A nanobody against bacterial phosphopantetheine adenylyltransferase

The surface this nanobody covered on bacterial phosphopantetheine adenylyltransferase was a patch of helices and loops, mostly near the end of the chain, where hydrophobic side chains and glycines lay among an arginine and a pair of aspartates. All the structures and binding changes described here came from a computational model judging predicted interfaces, and none was measured.

Target sequence: MTGTQESGSKTMTTPHTSEQTVCRTQPSSIAIYPGTFDPITNGHVDIIKRALRLFDKIIIAVAINAQKTPLFTLDERIDLIRRCFSKENDRIEVDATSGLTVDYAMERGACAIVRGLRAVSDFDYEFQLALMNRKLQRKIETVFLMTGFRWIYISSSIIKDAAKHGGDVSGVVPAHVQAALKQKYSQH

Starting nanobody, numbered sequentially rather than by an antibody scheme: EVQLVESGGRLVRTGGSLRLSCAASGSTSSIFLMGWFRQAPGKEREVVALIFRKDGVPWHADFVKGRFTISRDNAKNTVYLQMNSLKPEDTAVYYCAAIAHGSPEDYWGQGTQVTVSS

Co-folded model of the target and the binder:
């Protein structure tokens, strides 16, 4: 471990070929937004857009091993997310990850992990998770964003159950996500 | 602006049945989702059932499936919660809520108390 790497946002200690491919003109603050996104919802989109008000770049880190049987494949989930942010493609990256989020954040040069808070009871759980992440890596902060009240109660799980039974979820997911849900549940 | 008024909460015995009503008034045409939530003393508010306005498809939380049924009457702008096989654990204040396009906030009723005695 060498502390010489913490010089500045402007330069790196060993800028070589790999450093030349990094966008050095990008603004300096990067945050990780982890989740399963099976599928991405309007609640997730709200959090990401609000995080862009705080950080120069957001990496949406799709968890590879989060569920036994996801409705959407990893590639489908990544595609659905990318289609939400075509106008922000220089500030939003979508990537797949496994393992500890703090390790991934360090690997990508991020300074923070963004979490959404849905309810007061989630705060105790999220606080313990943030405390554990800080014990594992002190350089990574956890930032909590309050989700909008309209999205607090409408999870991906609820949306999938409703769509499975033929419900029109167009108010709570992006349009292309509703189309994808309809296709999945019509393939019997 | 949407206003929601719940009614029908009362004391019932374990195993009993009860029907809650929620009448919506005001600018109701933008509502795309309505639902029932509950909050027991000292517990967090939780979603019980939802109904999507366009097609009327219901959704129920697992802890009430087979016992509670959400339904609607679009002519009256009213949503119902039929509660059967009530248990003491169902004791709570029940709230109606609505989500509308173009509104920055969710709409909530004042709540109606349901008490299930042993």

In the starting model, CDR1 placed Phe32 against the target's Gly171 and Val172, and Leu33 against its Ile154. CDR2 covered the target from Ile158 to Val169, while CDR3 gathered around the target's Arg150. The framework also took part, with Phe37 and Trp108 resting on the target's Tyr153 and Glu44 reaching its Ser121. Each mutant was made from the working design, meaning the best so far, and compared with it.

The first mutant changed leucine 33 to aspartate and tryptophan 59 to aspartate, and predicted affinity fell steeply. Leu33 had covered the target's Ile154, while Trp59 in CDR2 had lain against the target's Ile158 and Asp161, hydrogen bonding to the latter. The mutant had no reliable pose. Carboxylates are poor partners for isoleucines, and one would also have faced another acid, so either substitution could have been costly.

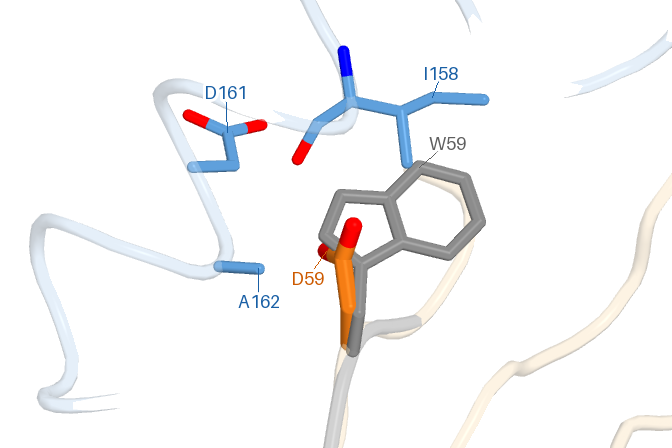
Tryptophan 59 to aspartate, overlaid on the earlier pose, with the old side chain gray, the new one orange and the target's Ile158, Asp161 and Ala162 blue. Only one of the repeated predictions is pictured each time, with dashes for its possible hydrogen bonds; some don't hold up in repeat predictions, and the text doesn't count them.

Lysine 54 to arginine with tryptophan 59 to tyrosine, both in CDR2, was disfavored by the calculation. Lys54 had formed a salt bridge with the target's Asp168. Although arginine kept the charge and tyrosine kept an aromatic ring, the model could not place this nanobody with confidence. The smaller ring may have covered the target's Ile158 less well, but the arginine could also have been responsible.

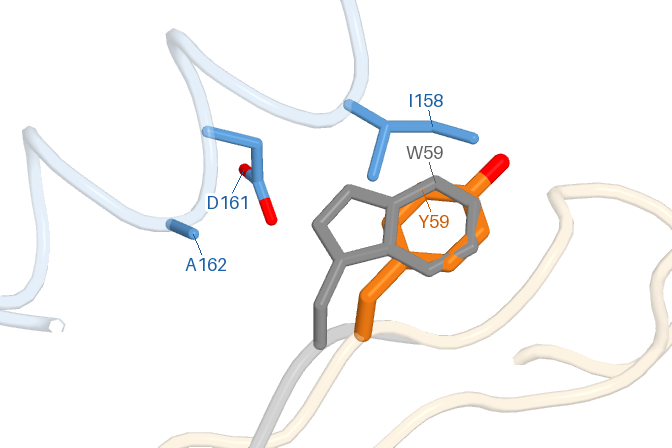
Tryptophan 59 to tyrosine beside the target's Ile158, Asp161 and Ala162.

Next came lysine 54 to tyrosine and aspartate 106 to isoleucine, and the modelled interaction got much weaker. Asp106 in CDR3 had rested against the target's Arg150 and hydrogen bonded to its backbone. No dependable pose emerged, but isoleucine cannot make that side-chain bond, and tyrosine cannot replace the salt bridge to the target's Asp168.

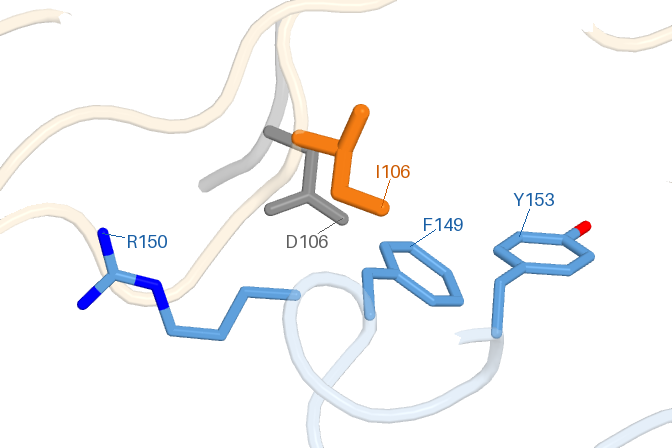
Aspartate 106 to isoleucine, overlaid on the earlier pose near the target's Phe149, Arg150 and Tyr153.

Phenylalanine 52 to tyrosine, paired with aspartate 106 to leucine, was predicted to diminish binding greatly. Phe52 in CDR2 had sat against the target's Ala162, Asp168 and Val169. With the mutant's placement uncertain, I could only infer that the added hydroxyl was awkward to bury, that leucine was a poor substitute for an acid beside the target's Arg150, or both.

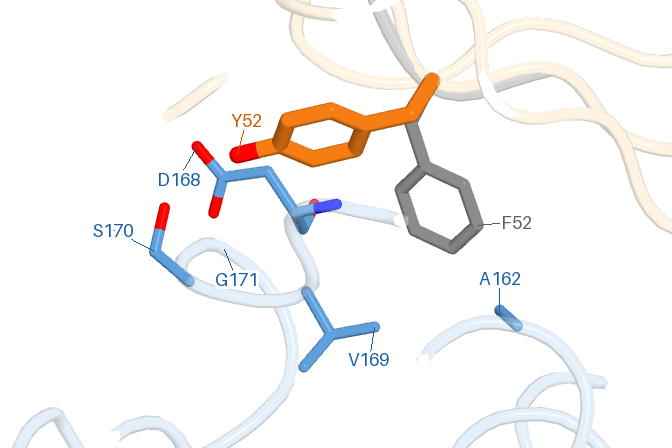
Phenylalanine 52 to tyrosine, superimposed on the earlier pose by the target's Ala162, Asp168 and Val169.

For leucine 50 to valine with aspartate 106 to arginine, the predicted effect was strongly negative. Leu50 in CDR2 had only grazed the target's Ile154 and Ile158, and valine would have had less reach. The other substitution put a positive charge where an acid had met the target's Arg150. Repulsion was a plausible cause, though there was no trustworthy pose in which to check it.

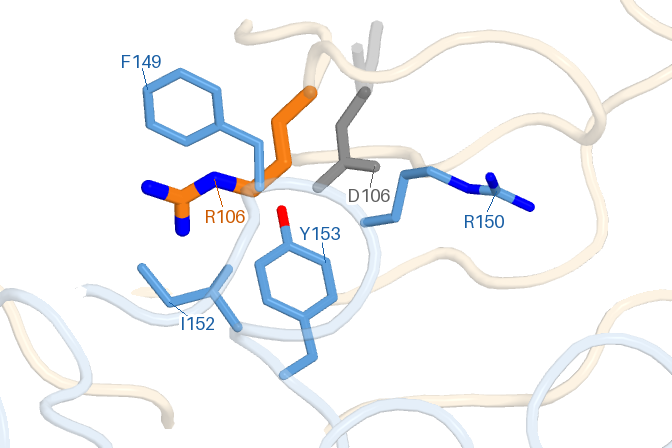
Aspartate 106 to arginine with the target's Phe149, Arg150, Ile152 and Tyr153.

Changing phenylalanine 32 to alanine and serine 103 to aspartate left predicted affinity about the same. Ala32 lost the ring's contact with the target's Val172 and merely brushed its Gly171. In CDR3, Asp103 kept the serine's hydrogen bond to the target's Arg150, which used the nanobody's backbone. Elsewhere in that loop, the Glu105 backbone gained a bond to the same arginine, and Asp106 gained one to the backbone of the target's Phe149. These gains may have offset the lost packing, or the ring may have contributed little. The starting nanobody remained the working design.

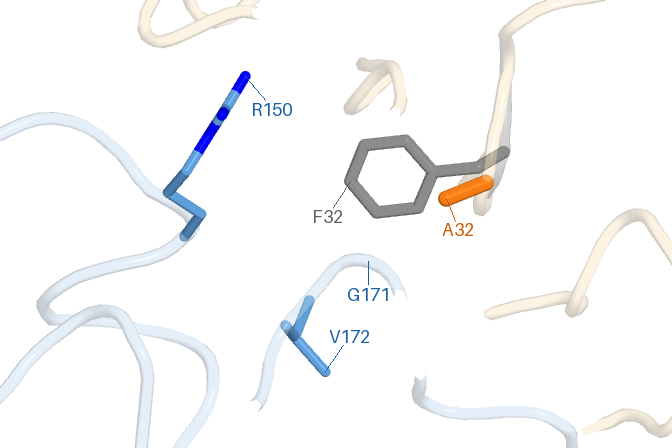
Phenylalanine 32 to alanine near the target's Arg150, Gly171 and Val172.

Phenylalanine 52 to tryptophan with serine 103 to threonine was predicted to boost binding. The larger ring still touched the target's Ala162 and Val169 but exchanged its Asp168 for Val172, a more hydrophobic neighbour. Thr103 preserved the backbone bond to the target's Arg150. The nanobody's Glu105 added a backbone bond to that arginine, and its Leu50 settled against the target's Ile158. Better nonpolar packing by the indole seemed the likeliest explanation, although neither substitution was tested alone. Both were carried forward into the working design.

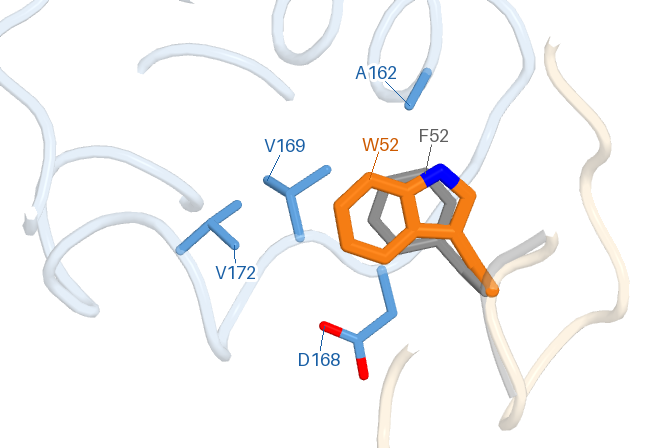
Phenylalanine 52 to tryptophan among the target's Ala162, Asp168, Val169 and Val172.

With threonine 28 to isoleucine and aspartate 55 to serine, the modelled interaction got weaker. Position 28 in CDR1 made no lasting contact with the target in either form. Asp55 in CDR2 had leaned on the target's Gly167 and hydrogen bonded to the backbone of its Asp168, whereas serine hardly reached either. The nanobody also lost the Lys54 salt bridge and the packing of Leu50 against the target's Ile158. This suggested that Asp55 helped seat CDR2 as a whole, though an indirect effect of Ile28 could not be excluded.

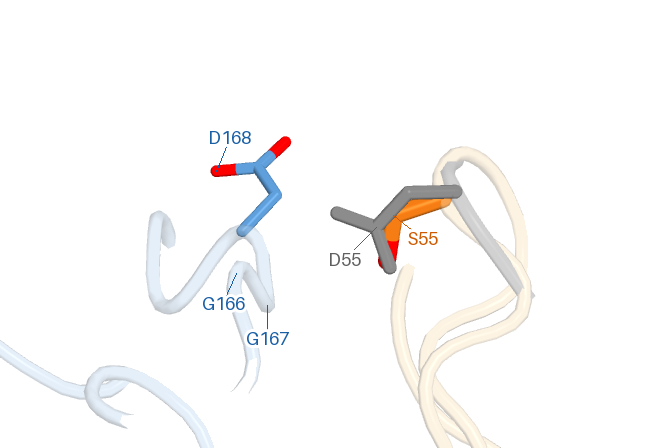
Aspartate 55 to serine beside the target's Gly166, Gly167 and Asp168.

The calculation heavily disfavored tryptophan 59 to arginine combined with proline 104 to glutamate. Pro104 in CDR3 had made only glancing contact with the target's Arg150, and the mutant found no convincing pose. Arginine might in principle pair with the target's Asp161, but it lacks the broad ring that had covered the neighbouring Ile158. Removing the proline may also have loosened CDR3.

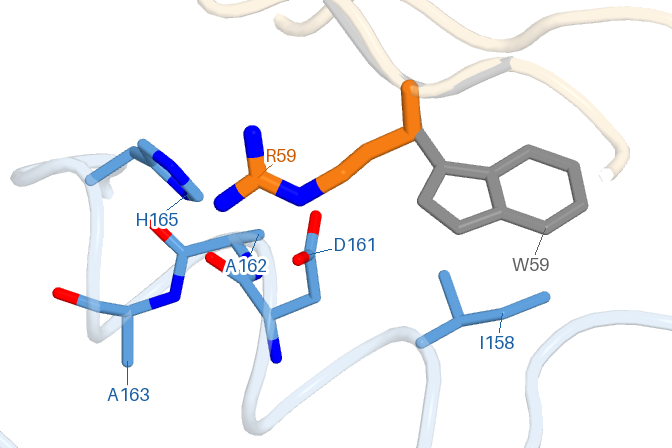
Tryptophan 59 to arginine, overlaid on the earlier pose by the target's Ile158, Asp161, Ala162 and His165.

Valine 57 to alanine and tryptophan 59 to serine together made predicted affinity fall sharply. Val57 in CDR2 had nestled against the target's His165 and Gly167, where a helix gave way to a loop. Shrinking both side chains presumably removed much of the packing along that helix, although the model was too unsure of the complex to show new contacts.

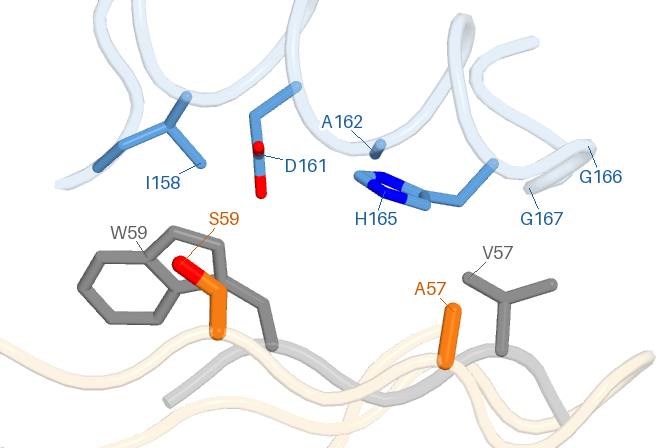
Valine 57 to alanine and tryptophan 59 to serine, facing the target's Ile158, Asp161, His165 and Gly167.

Another mutant joined phenylalanine 32 to arginine with tryptophan 59 to tyrosine, and its predicted effect was large and negative. It could not be positioned reliably. Arginine would have brought a charge to the spot where a ring had met the target's Gly171 and Val172. Tyrosine at nanobody position 59 had now fared poorly alongside different substitutions, which hinted that aromatic character alone was insufficient there.

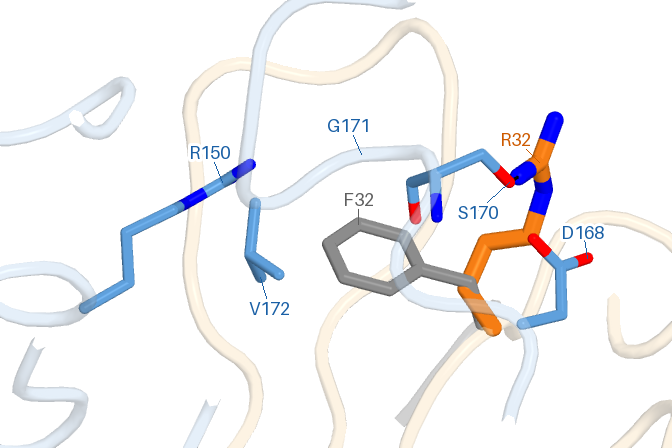
Phenylalanine 32 to arginine near the target's Arg150, Asp168, Gly171 and Val172.

Phenylalanine 32 to isoleucine with valine 57 to leucine was predicted to diminish binding severely. Both side chains stayed hydrophobic, yet no credible pose remained, and the contacts did not explain why. Since alanine had been tolerated at position 32 in an earlier mutant, I suspected that leucine fitted poorly against the target's His165 and Gly167, but the branched isoleucine might equally have disturbed CDR1.

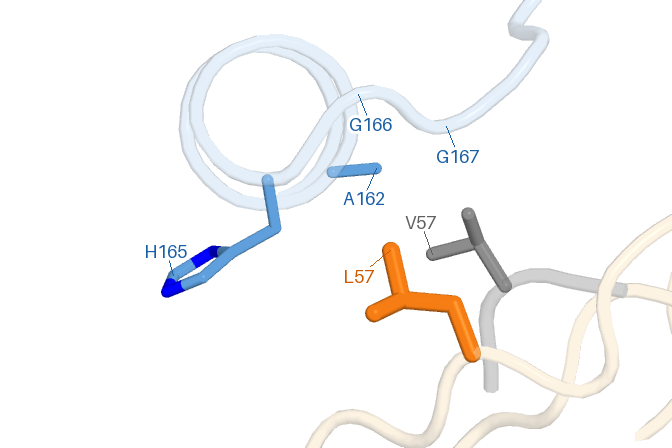
Valine 57 to leucine beside the target's Ala162, His165, Gly166 and Gly167.

After alanine 97 to tryptophan and glycine 102 to aspartate, both in CDR3, predicted affinity rose. Neither original residue had kept steady contact with the target. Trp97 now reached the target's Tyr153 and Ile154, hydrophobic side chains well suited to an indole, while Asp102 still had no regular partner. Contacts along the loop shifted too. The nanobody's His101 gained a backbone bond to the target's Arg150, and Glu105 gave up its own and came to rest on the target's Phe149. The nanobody also lost a salt bridge from Asp106 to that arginine and a contact from Trp108 to that phenylalanine. The new tryptophan packing probably outweighed these losses, though Asp102 may have helped by shaping the loop. This mutant became the working design.

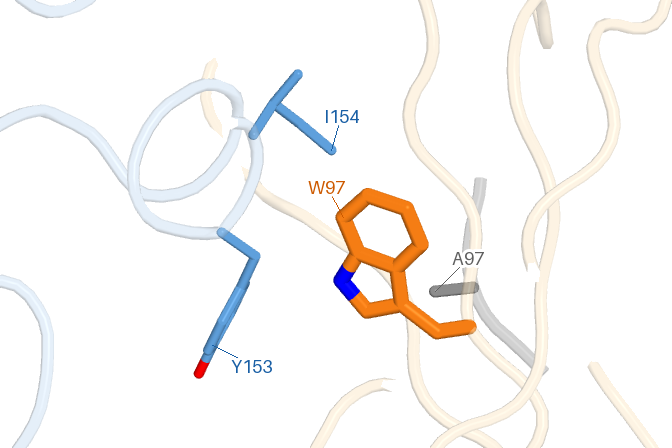
Alanine 97 to tryptophan next to the target's Tyr153 and Ile154.

Tryptophan 97 to alanine with aspartate 106 to glutamate made the modelled interaction far weaker. The reversion removed the ring lying on the target's Tyr153 and Ile154, and glutamate lengthened a side chain that now rested on the target's Phe149. The resulting pose was unreliable. Earlier designs had docked with Ala97, so the longer acid may have added to the damage, although those designs also lacked Asp102.

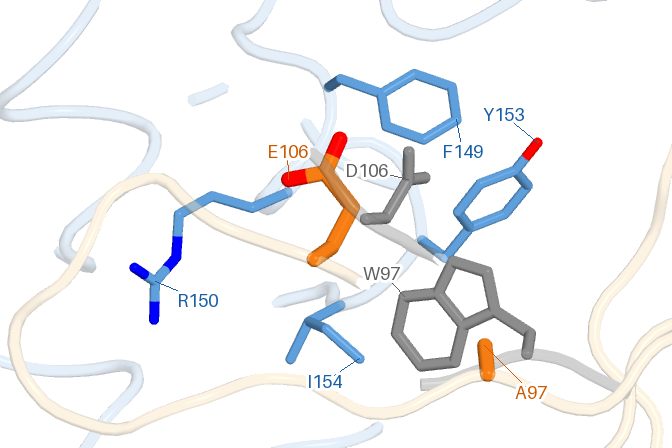
Aspartate 106 to glutamate and tryptophan 97 to alanine, with the target's Phe149, Arg150, Tyr153 and Ile154.

The combination of tryptophan 52 to valine and tryptophan 97 to valine was strongly disfavored by the calculation. The model settled on no clear arrangement. Valine is hydrophobic, but it was probably too short to span the target's Ala162, Val169 and Val172 from one position, or to reach its Tyr153 and Ile154 from the other.

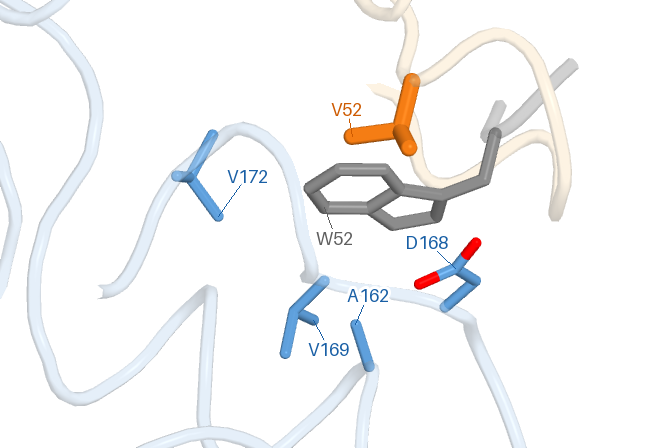
Tryptophan 52 to valine among the target's Ala162, Asp168, Val169 and Val172.

With tryptophan 52 to tyrosine and aspartate 106 to phenylalanine, predicted affinity fell a long way. New contacts could not be assigned with confidence. Tyrosine offered a smaller ring and a hydroxyl to the target's Ala162, Val169 and Val172, while phenylalanine may have crowded its Phe149. Tyrosine at nanobody position 52 had only ever appeared alongside a replacement of Asp106, so its own effect stayed unknown.

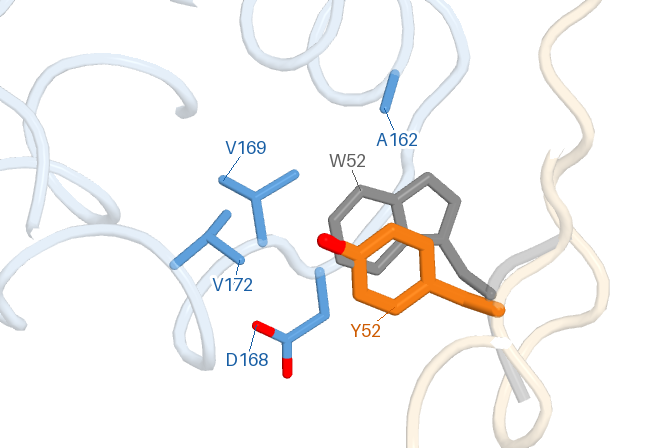
Tryptophan 52 to tyrosine, superimposed on the earlier pose by the target's Ala162, Asp168, Val169 and Val172.

The best design overall carried phenylalanine 52 to tryptophan, alanine 97 to tryptophan, glycine 102 to aspartate and serine 103 to threonine. Its predicted binding was far stronger than that of the starting nanobody, and confidence in its modelled interface was moderate.

Final sequence: EVQLVESGGRLVRTGGSLRLSCAASGSTSSIFLMGWFRQAPGKEREVVALIWRKDGVPWHADFVKGRFTISRDNAKNTVYLQMNSLKPEDTAVYYCWAIAHDTPEDYWGQGTQVTVSS

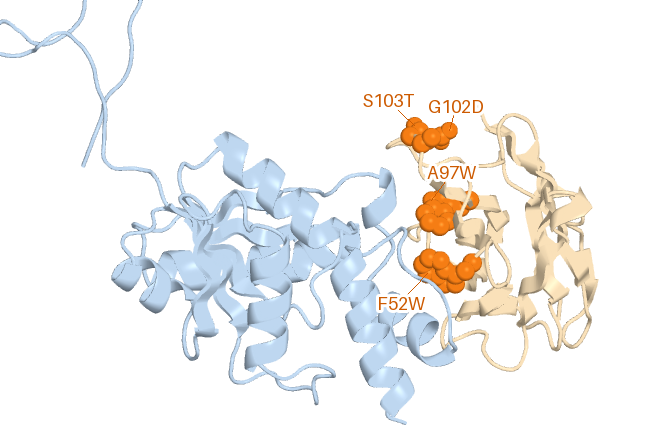
The whole final complex, with the target pale blue, the nanobody pale orange and the side chains that differ from the start as orange spheres.

For this target, the predictions favored large aromatic side chains on its hydrophobic patches: the nanobody's Trp52 on the target's Ala162, Val169 and Val172, Trp59 on the target's Ile158 and adjacent Asp161, and Trp97 on the target's Tyr153 and Ile154. Around these, they favored a compact Val57 at the helix end, Lys54 and Asp55 to engage the charge and backbone of the target's Asp168, and a CDR3 that offered its backbone to the target's Arg150 while keeping the short acid Asp106. Nanobody position 103 accepted several small polar residues, and position 32 tolerated alanine in one pairing. The predictions argued against shrinking the tryptophans, putting charges on the hydrophobic contacts or shortening Asp55. Every mutant that replaced Trp59 or Asp106 was disfavored, even with a close chemical relative, although substitutions always came in pairs and each preference at a single position therefore remained an inference.